A binder at this site had to pair with exposed strand backbone, cover the hydrophobic side of a helix, and satisfy polar and charged groups nearby, all from one surface. The target was Elongation factor SelB fourth winged-helix domain-containing protein from a Chloroflexota bacterium, and the binder was a nanobody, numbered here sequentially along its chain. All structures were predicted, and every effect on binding was a model's judgement of the interface, with nothing measured.

Target sequence: MRVSDGVAFTTDAYREMAERVSAHIRANGSVTLAEVRDILSTSRKYSQALLEHMDAERITRRVGDARVLRRG

Starting nanobody: QVQLVESGGGLVQAGGSLRLSCAASGYTFSSYHSGWFRQAPGKEREGVAAMHASMNILLYADSVKGRFTISRDKGKNTVYLQMDSLKPEDTATYYCAASSLFTLDNNADHWGQGTQVTVSS

This is the structural model for those sequences.
């Protein structure tokens, strides 16, 4: 999965990161960008790219400054 | 005191393979993410591959994806870069890096001195 120009996570890496973020949301109701940075120990740029990709795949949706799980 | 020492560079023909090693000391892999960067003459240093300290997650630059593999041996405190299907464009000084952030941005906390890789036509 593409993170930025010239950089992409492997499919396995994306899946593991998305599951870790989803688990946080299940436990806490939501996740903020700052919390994703802490969960993954990564930069704001990489954290935002992950969340935007999860939004595009309809796993999450944005609510104010946070994301929640998108459930049917 | 964190120390990173690269080895395994050399001259190789296009299509060939090399394996770089980075012996790490003065920290544990749980404290820092591992990475490989490279710098060709006249170019900025660029990220090649990274491995998350505690998660089973890898990053690769598009230019090397499918050809290079980062790995580690926890028991030897050593990080590897297996480079296959080498191209002349891969010619550069390769640096091992340790960083508190898991990125391929050129901002790691600790760097080795580098090992030269030259790929001839």
């Amino acid at each position: 999965m593409r993170v930025s120009d010239g950089v992409a996570f492997t499919t396995d890496a994306y899946r593991e990161m998305a599951e870790r973020v989803s688990a946080h949301i299940r436990a806490n109701g939501s996740v903020t960008l700052a919390e994703v940075r802490d969960i993954l120990s990564t930069s704001r740029k990489y954290s935002q790219a992950l969340l935007e990709h999860m939004d595009a795949e309809r796993i999450t949706r944005r609510v104010g400054d946070a994301r929640v799980l998108r459930r049917g | 005191q964190v120390q990173l020492v690269e080895s395994g560079g050399g001259l190789v023909q296009a299509g060939g393979s090399l394996r770089l090693s980075c012996a790490a000391s003065g920290y544990t892999f749980s404290s820092y993410h591992s990475g490989w960067f490279r710098q060709a003459p006249g170019k900025e240093r660029e990220g090649v591959a990274a491995m998350h300290a505690s998660m089973n997650i890898l990053l690769y630059a598009d230019s090397v994806k499918g050809r290079f593999t980062i790995s580690r041996d926890k028991g030897k405190n050593t990080v590897y870069l297996q480079m296959d299907s080498l191209k002349p464009e891969d010619t550069a000084t390769y640096y091992c890096a340790a960083s508190s952030l898991f990125t391929l941005d050129n901002n790691a906390d600790h760097w080795g001195q580098g090992t030269q890789v030259t790929v001839s036509s």

At the outset, the nanobody's CDR2 lay against target F9 and the helix bearing A13, M17 and R20. CDR3 ran along target S41 to Y46, and framework D62 formed a salt bridge with target R2. Each design was built on the incumbent, the best so far, and compared with it.

The first design combined L59A, F102I and D105G. L59 had rested on target F9 and Y46, the backbone of F102 had hydrogen-bonded to target S41 and T42, and D105 had paired with target K45. By the model, it was less likely to bind. It could not be placed reliably, perhaps because hydrophobic cover and a salt bridge were removed together.

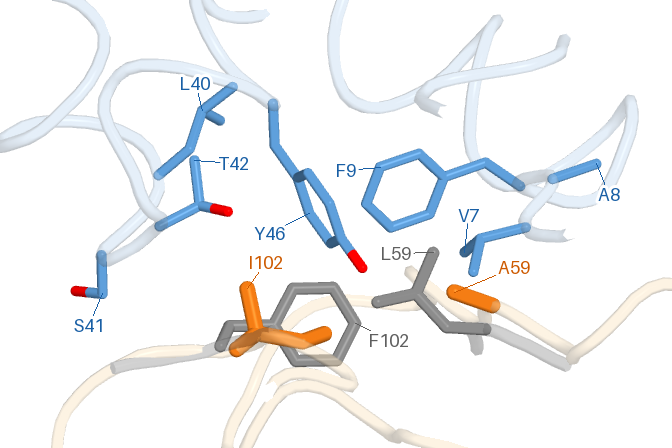
F102I and L59A near target F9, S41 and Y46, with old side chains gray, new ones orange and target residues blue. These views use one predicted model apiece and draw its polar contacts as dashes; the discussion ignores those that don't recur across predictions.

H52Y, M55V and D105Y came next. H52 had bonded to the backbone of target L40, M55 had touched target M17, R20 and L40, and D105 had met target K45. The model rated this design less likely to bind, and its position was uncertain. Valine's shorter reach or the missing acid could have mattered.

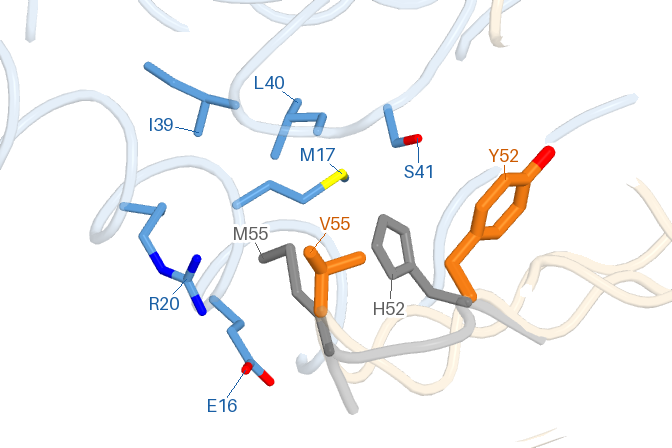
M55V and H52Y, overlaid on the earlier pose, near target M17, R20 and L40.

F102V, T103D and D105E changed CDR3, where F102 had held target S41 and T42 through its backbone, T103 had touched target S43 and Y46, and D105 had paired with target K45. This design was more likely to bind, by the model, and became the incumbent. V102 kept the backbone bonds and D103 touched Y46. E105 kept the salt bridge and also hydrogen-bonded to Y46, plausibly through its extra length. Binder L58 and Y60 gained backbone bonds to target T10 and A8 respectively, while H52 lost its bond.

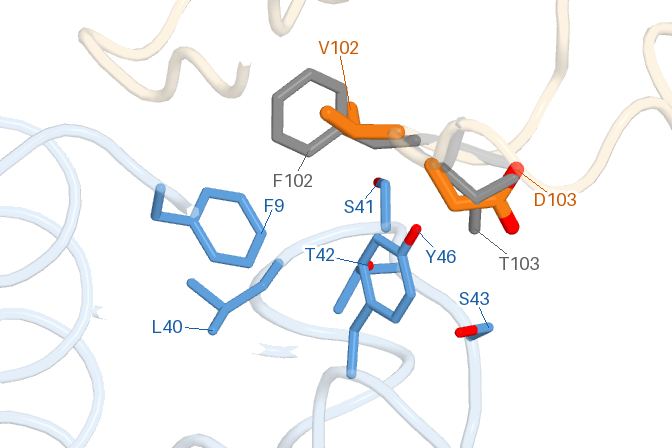
F102V and T103D beside target S41, T42, S43 and Y46.

Another design carried S34T, L58A and A108P. Of the old residues, only L58 had steadily contacted the target, through its backbone bond to T10. The model judged it more likely to bind, and all three mutations were kept. A58 retained that bond, while T34 and P108 made no steady contact. Binder E105 gained a hydrogen bond to target S4, and L104 lost one to target Y46. These contacts did not clearly explain the gain.

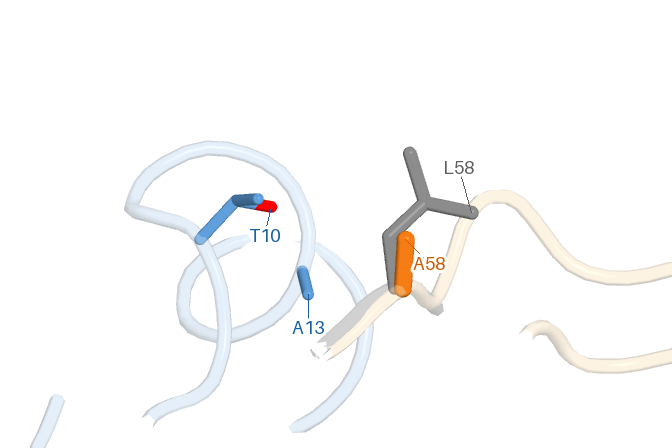
L58A beside target T10 and A13.

L104I altered a leucine that had only grazed target V7 and Y46. The result was more likely to bind, by the model, and took over as incumbent. I104 settled against V7, suggesting that branching nearer the backbone suited this small hydrophobic patch. Binder E105 also reached V7, L101 reached target S43, and D103 hydrogen-bonded to Y46, although V102 lost its bond to target T42.

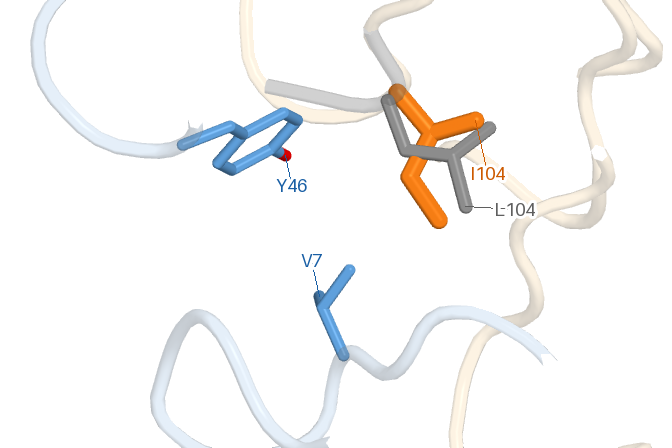
L104I beside target V7 and Y46.

N56P, L59Y and L101F were then combined. N56 had brushed target D12, A13 and E16, L59 had nestled among target V7, A8, F9 and Y46, and L101 had covered target S41 to S43. The model found this design much less likely to bind and gave it no dependable placement. Either new ring may have crowded a site that leucine already filled.

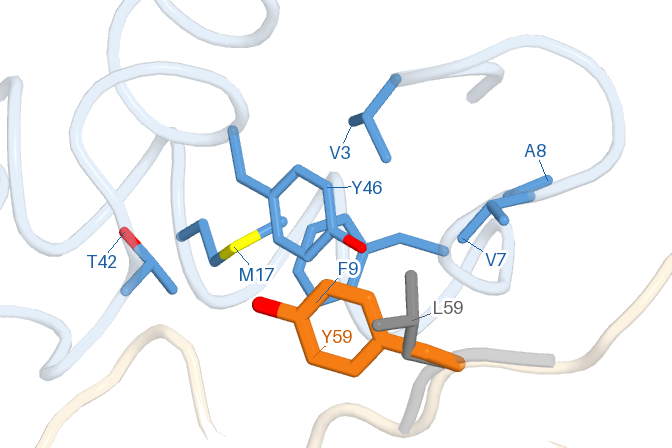
L59Y, overlaid on the earlier pose, among target V7, A8, F9 and Y46.

A58P changed the residue whose backbone bonded to target T10. Binding became far less likely, by the model, and no clear pose emerged. Proline lacks an amide hydrogen and restricts the backbone, so it probably disrupted pairing with the target.

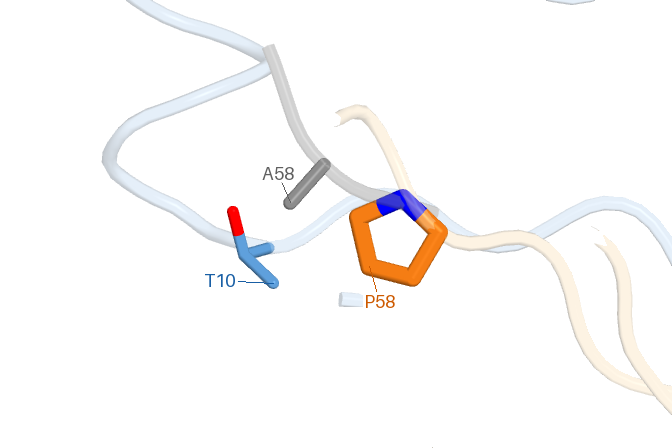
A58P beside target T10.

V102F restored the starting residue where valine had shared a backbone bond with target S41. In the model's view, this was much less likely to bind. F102 kept that bond, regained the one to target T42 and touched target F9. However, binder I57 lost F9, A58 lost target T10 and L59 lost target V7. The ring seemed to have displaced CDR2, at a cost that smaller gains at binder H52 and M55 did not repay.

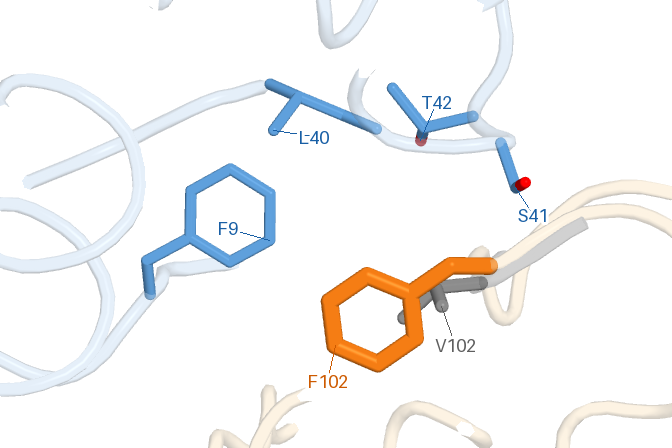
V102F near target F9, L40, S41 and T42.

L101F, V102P and E105K replaced residues that had, respectively, covered target S41 to S43, bonded to S41, and engaged target S4, V7, K45 and Y46. The model made binding far less likely and left the placement unresolved. Lysine would be expected to repel K45, and proline may have broken the backbone pairing.

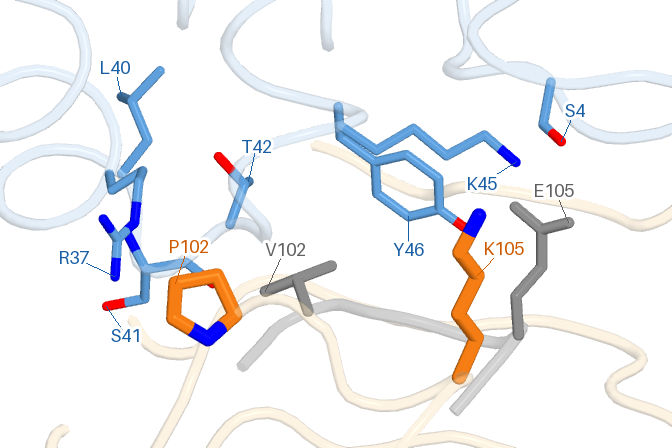
E105K and V102P, overlaid on the earlier pose, near target S41, K45 and Y46.

I57L, L101V and E105D were chemically conservative. I57 had lain on target F9, A13, E16 and M17, L101 on target S41 to S43, and E105 between target S4, V7, K45 and Y46. This design was much less likely to bind, by the model, and had no trustworthy pose. Shape and reach may have mattered as much as chemical class.

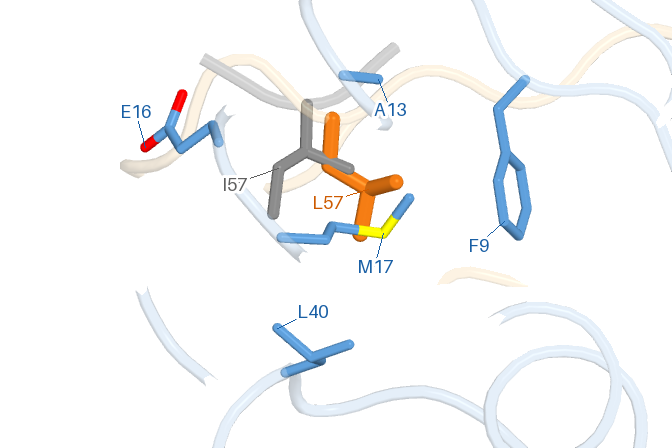
I57L near target F9, A13, E16 and M17.

A58P was also tried with D103T and I104L. A58 had bonded to target T10, D103 to target Y46, and I104 had touched target V7. The model considered the combination far less likely to bind. P58 touched target A13 but lacked the T10 bond, consistent with disrupted backbone pairing. T103 touched target S43 and Y46 without the hydrogen bond, while L104 kept V7 and bonded to Y46 through its backbone. Binder I57 lost target F9.

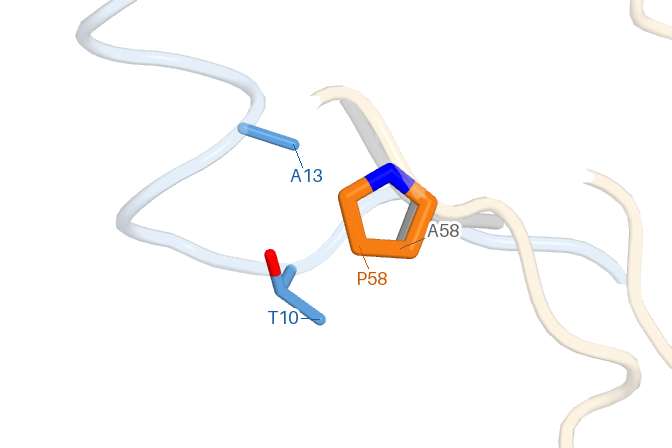
A58P beside target T10 and A13.

H33R replaced a CDR1 histidine that had lain against target S41 and hydrogen-bonded to it. The design came out much less likely to bind, by the model, with no settled orientation. The long, charged arginine probably could not reproduce histidine's compact fit against the loop.

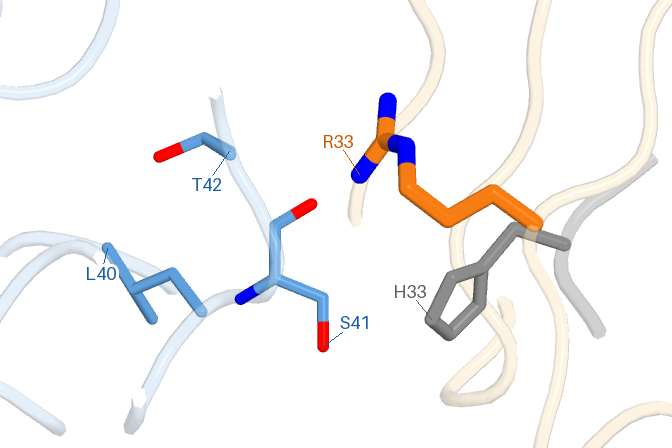
H33R, overlaid on the earlier pose, near target L40, S41 and T42.

H52Q, N56T and D103F came together. H52 had skimmed target L40 and S41, N56 had skimmed target D12, A13 and E16, and D103 had hydrogen-bonded to target Y46. The model called this design far less likely to bind and could not position it firmly. Phenylalanine's side chain could not supply that hydrogen bond, though its share of the loss was unknown.

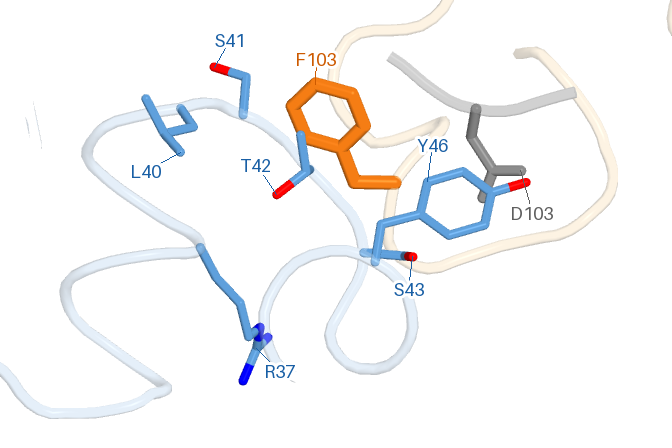
D103F, overlaid on the earlier pose, near target S43 and Y46.

V102H again changed the valine whose backbone paired with target S41. By the model, it was much less likely to bind. No reliable complex resulted, and together with V102F this suggested too little room for a ring, whether polar or hydrophobic.

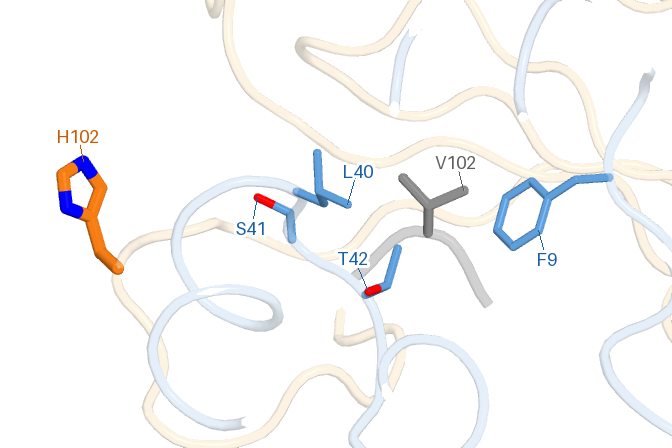
V102H, overlaid on the earlier pose, near target F9, L40, S41 and T42.

D103T, I104L and E105D restored starting residues. D103 had bonded to target Y46, I104 had touched target V7, and E105 had engaged both, along with target S4 and K45. The model rated binding far less likely. D105 kept K45 and Y46 but missed S4 and V7, presumably being too short. T103 gave up the hydrogen bond to Y46, while L104 kept V7 and gained a backbone bond to Y46. Binder M55 lost target L40, and L101 lost target S41 and S43.

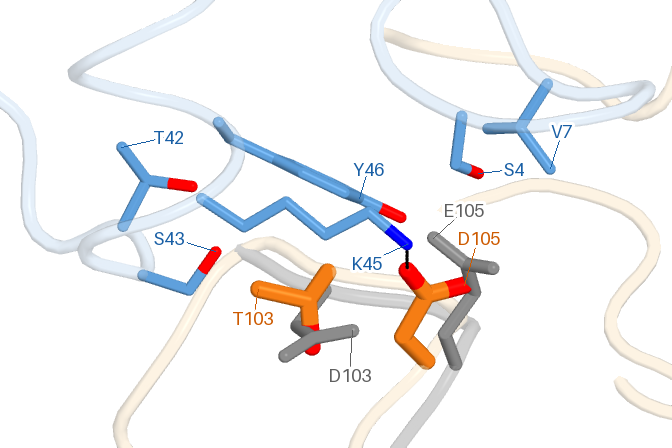
E105D and D103T near target S4, V7, K45 and Y46.

H52Y, M55A and L59D changed CDR2. H52 had lightly touched target L40 and S41, M55 had covered target R20 and L40, and L59 had sat among target V7, A8, F9 and Y46. This design was much less likely to bind, by the model, and its pose was doubtful. Placing a charge in that hydrophobic cluster and shortening M55 were both plausible costs.

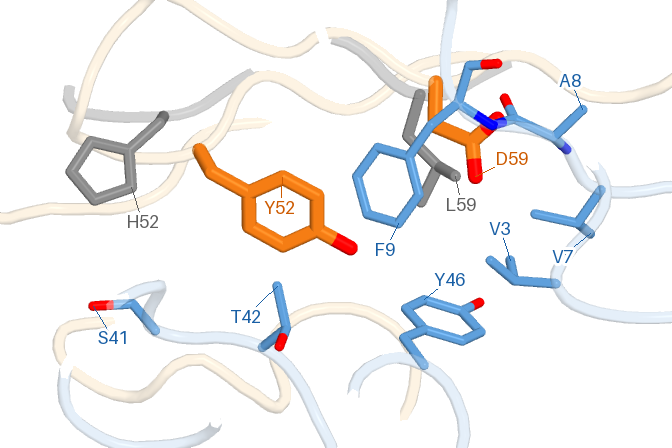
L59D and H52Y, overlaid on the earlier pose, near target V7, F9, S41 and Y46.

The best design overall was the incumbent established by L104I, carrying S34T, L58A, F102V, T103D, L104I, D105E and A108P. It was far more likely to bind than the start, by the model, although its predicted interface was only moderately confident.

Final nanobody: QVQLVESGGGLVQAGGSLRLSCAASGYTFSSYHTGWFRQAPGKEREGVAAMHASMNIALYADSVKGRFTISRDKGKNTVYLQMDSLKPEDTATYYCAASSLVDIENNPDHWGQGTQVTVSS

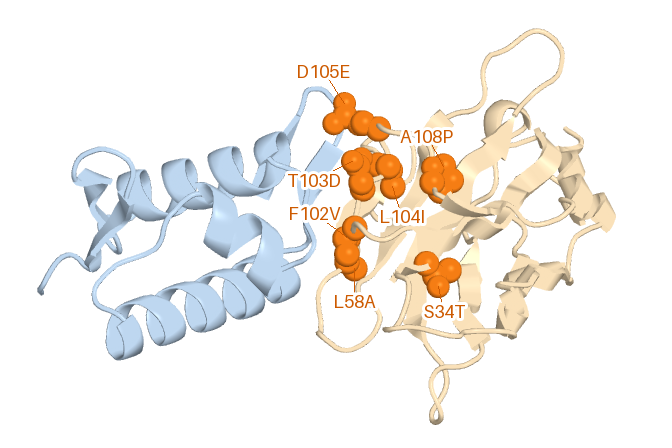
The final complex, with the target pale blue, the binder pale orange and side chains that differ from the start as orange spheres.

The predictions favored a binder that paired backbone with backbone: A58 with target T10, Y60 with A8, D62 with G6 and V102 with S41. Hydrophobic side chains at binder 55, 57 and 59 covered the target's helical face and F9, while L101 and H33 lay against its S41 loop. Single mutations supported histidine over arginine at 33, compact valine over rings at 102, and isoleucine over leucine at 104, against target V7.

Acids completed the modelled interface, with binder D62 at target R2, D103 at Y46, and the longer E105 spanning S4, K45 and Y46. The clearest things to avoid were proline at 58, phenylalanine or histidine at 102, and arginine at 33. Replacing L59 or L101, or shortening or neutralizing the acid at 105, also looked unfavorable, but that evidence came only from combined mutations.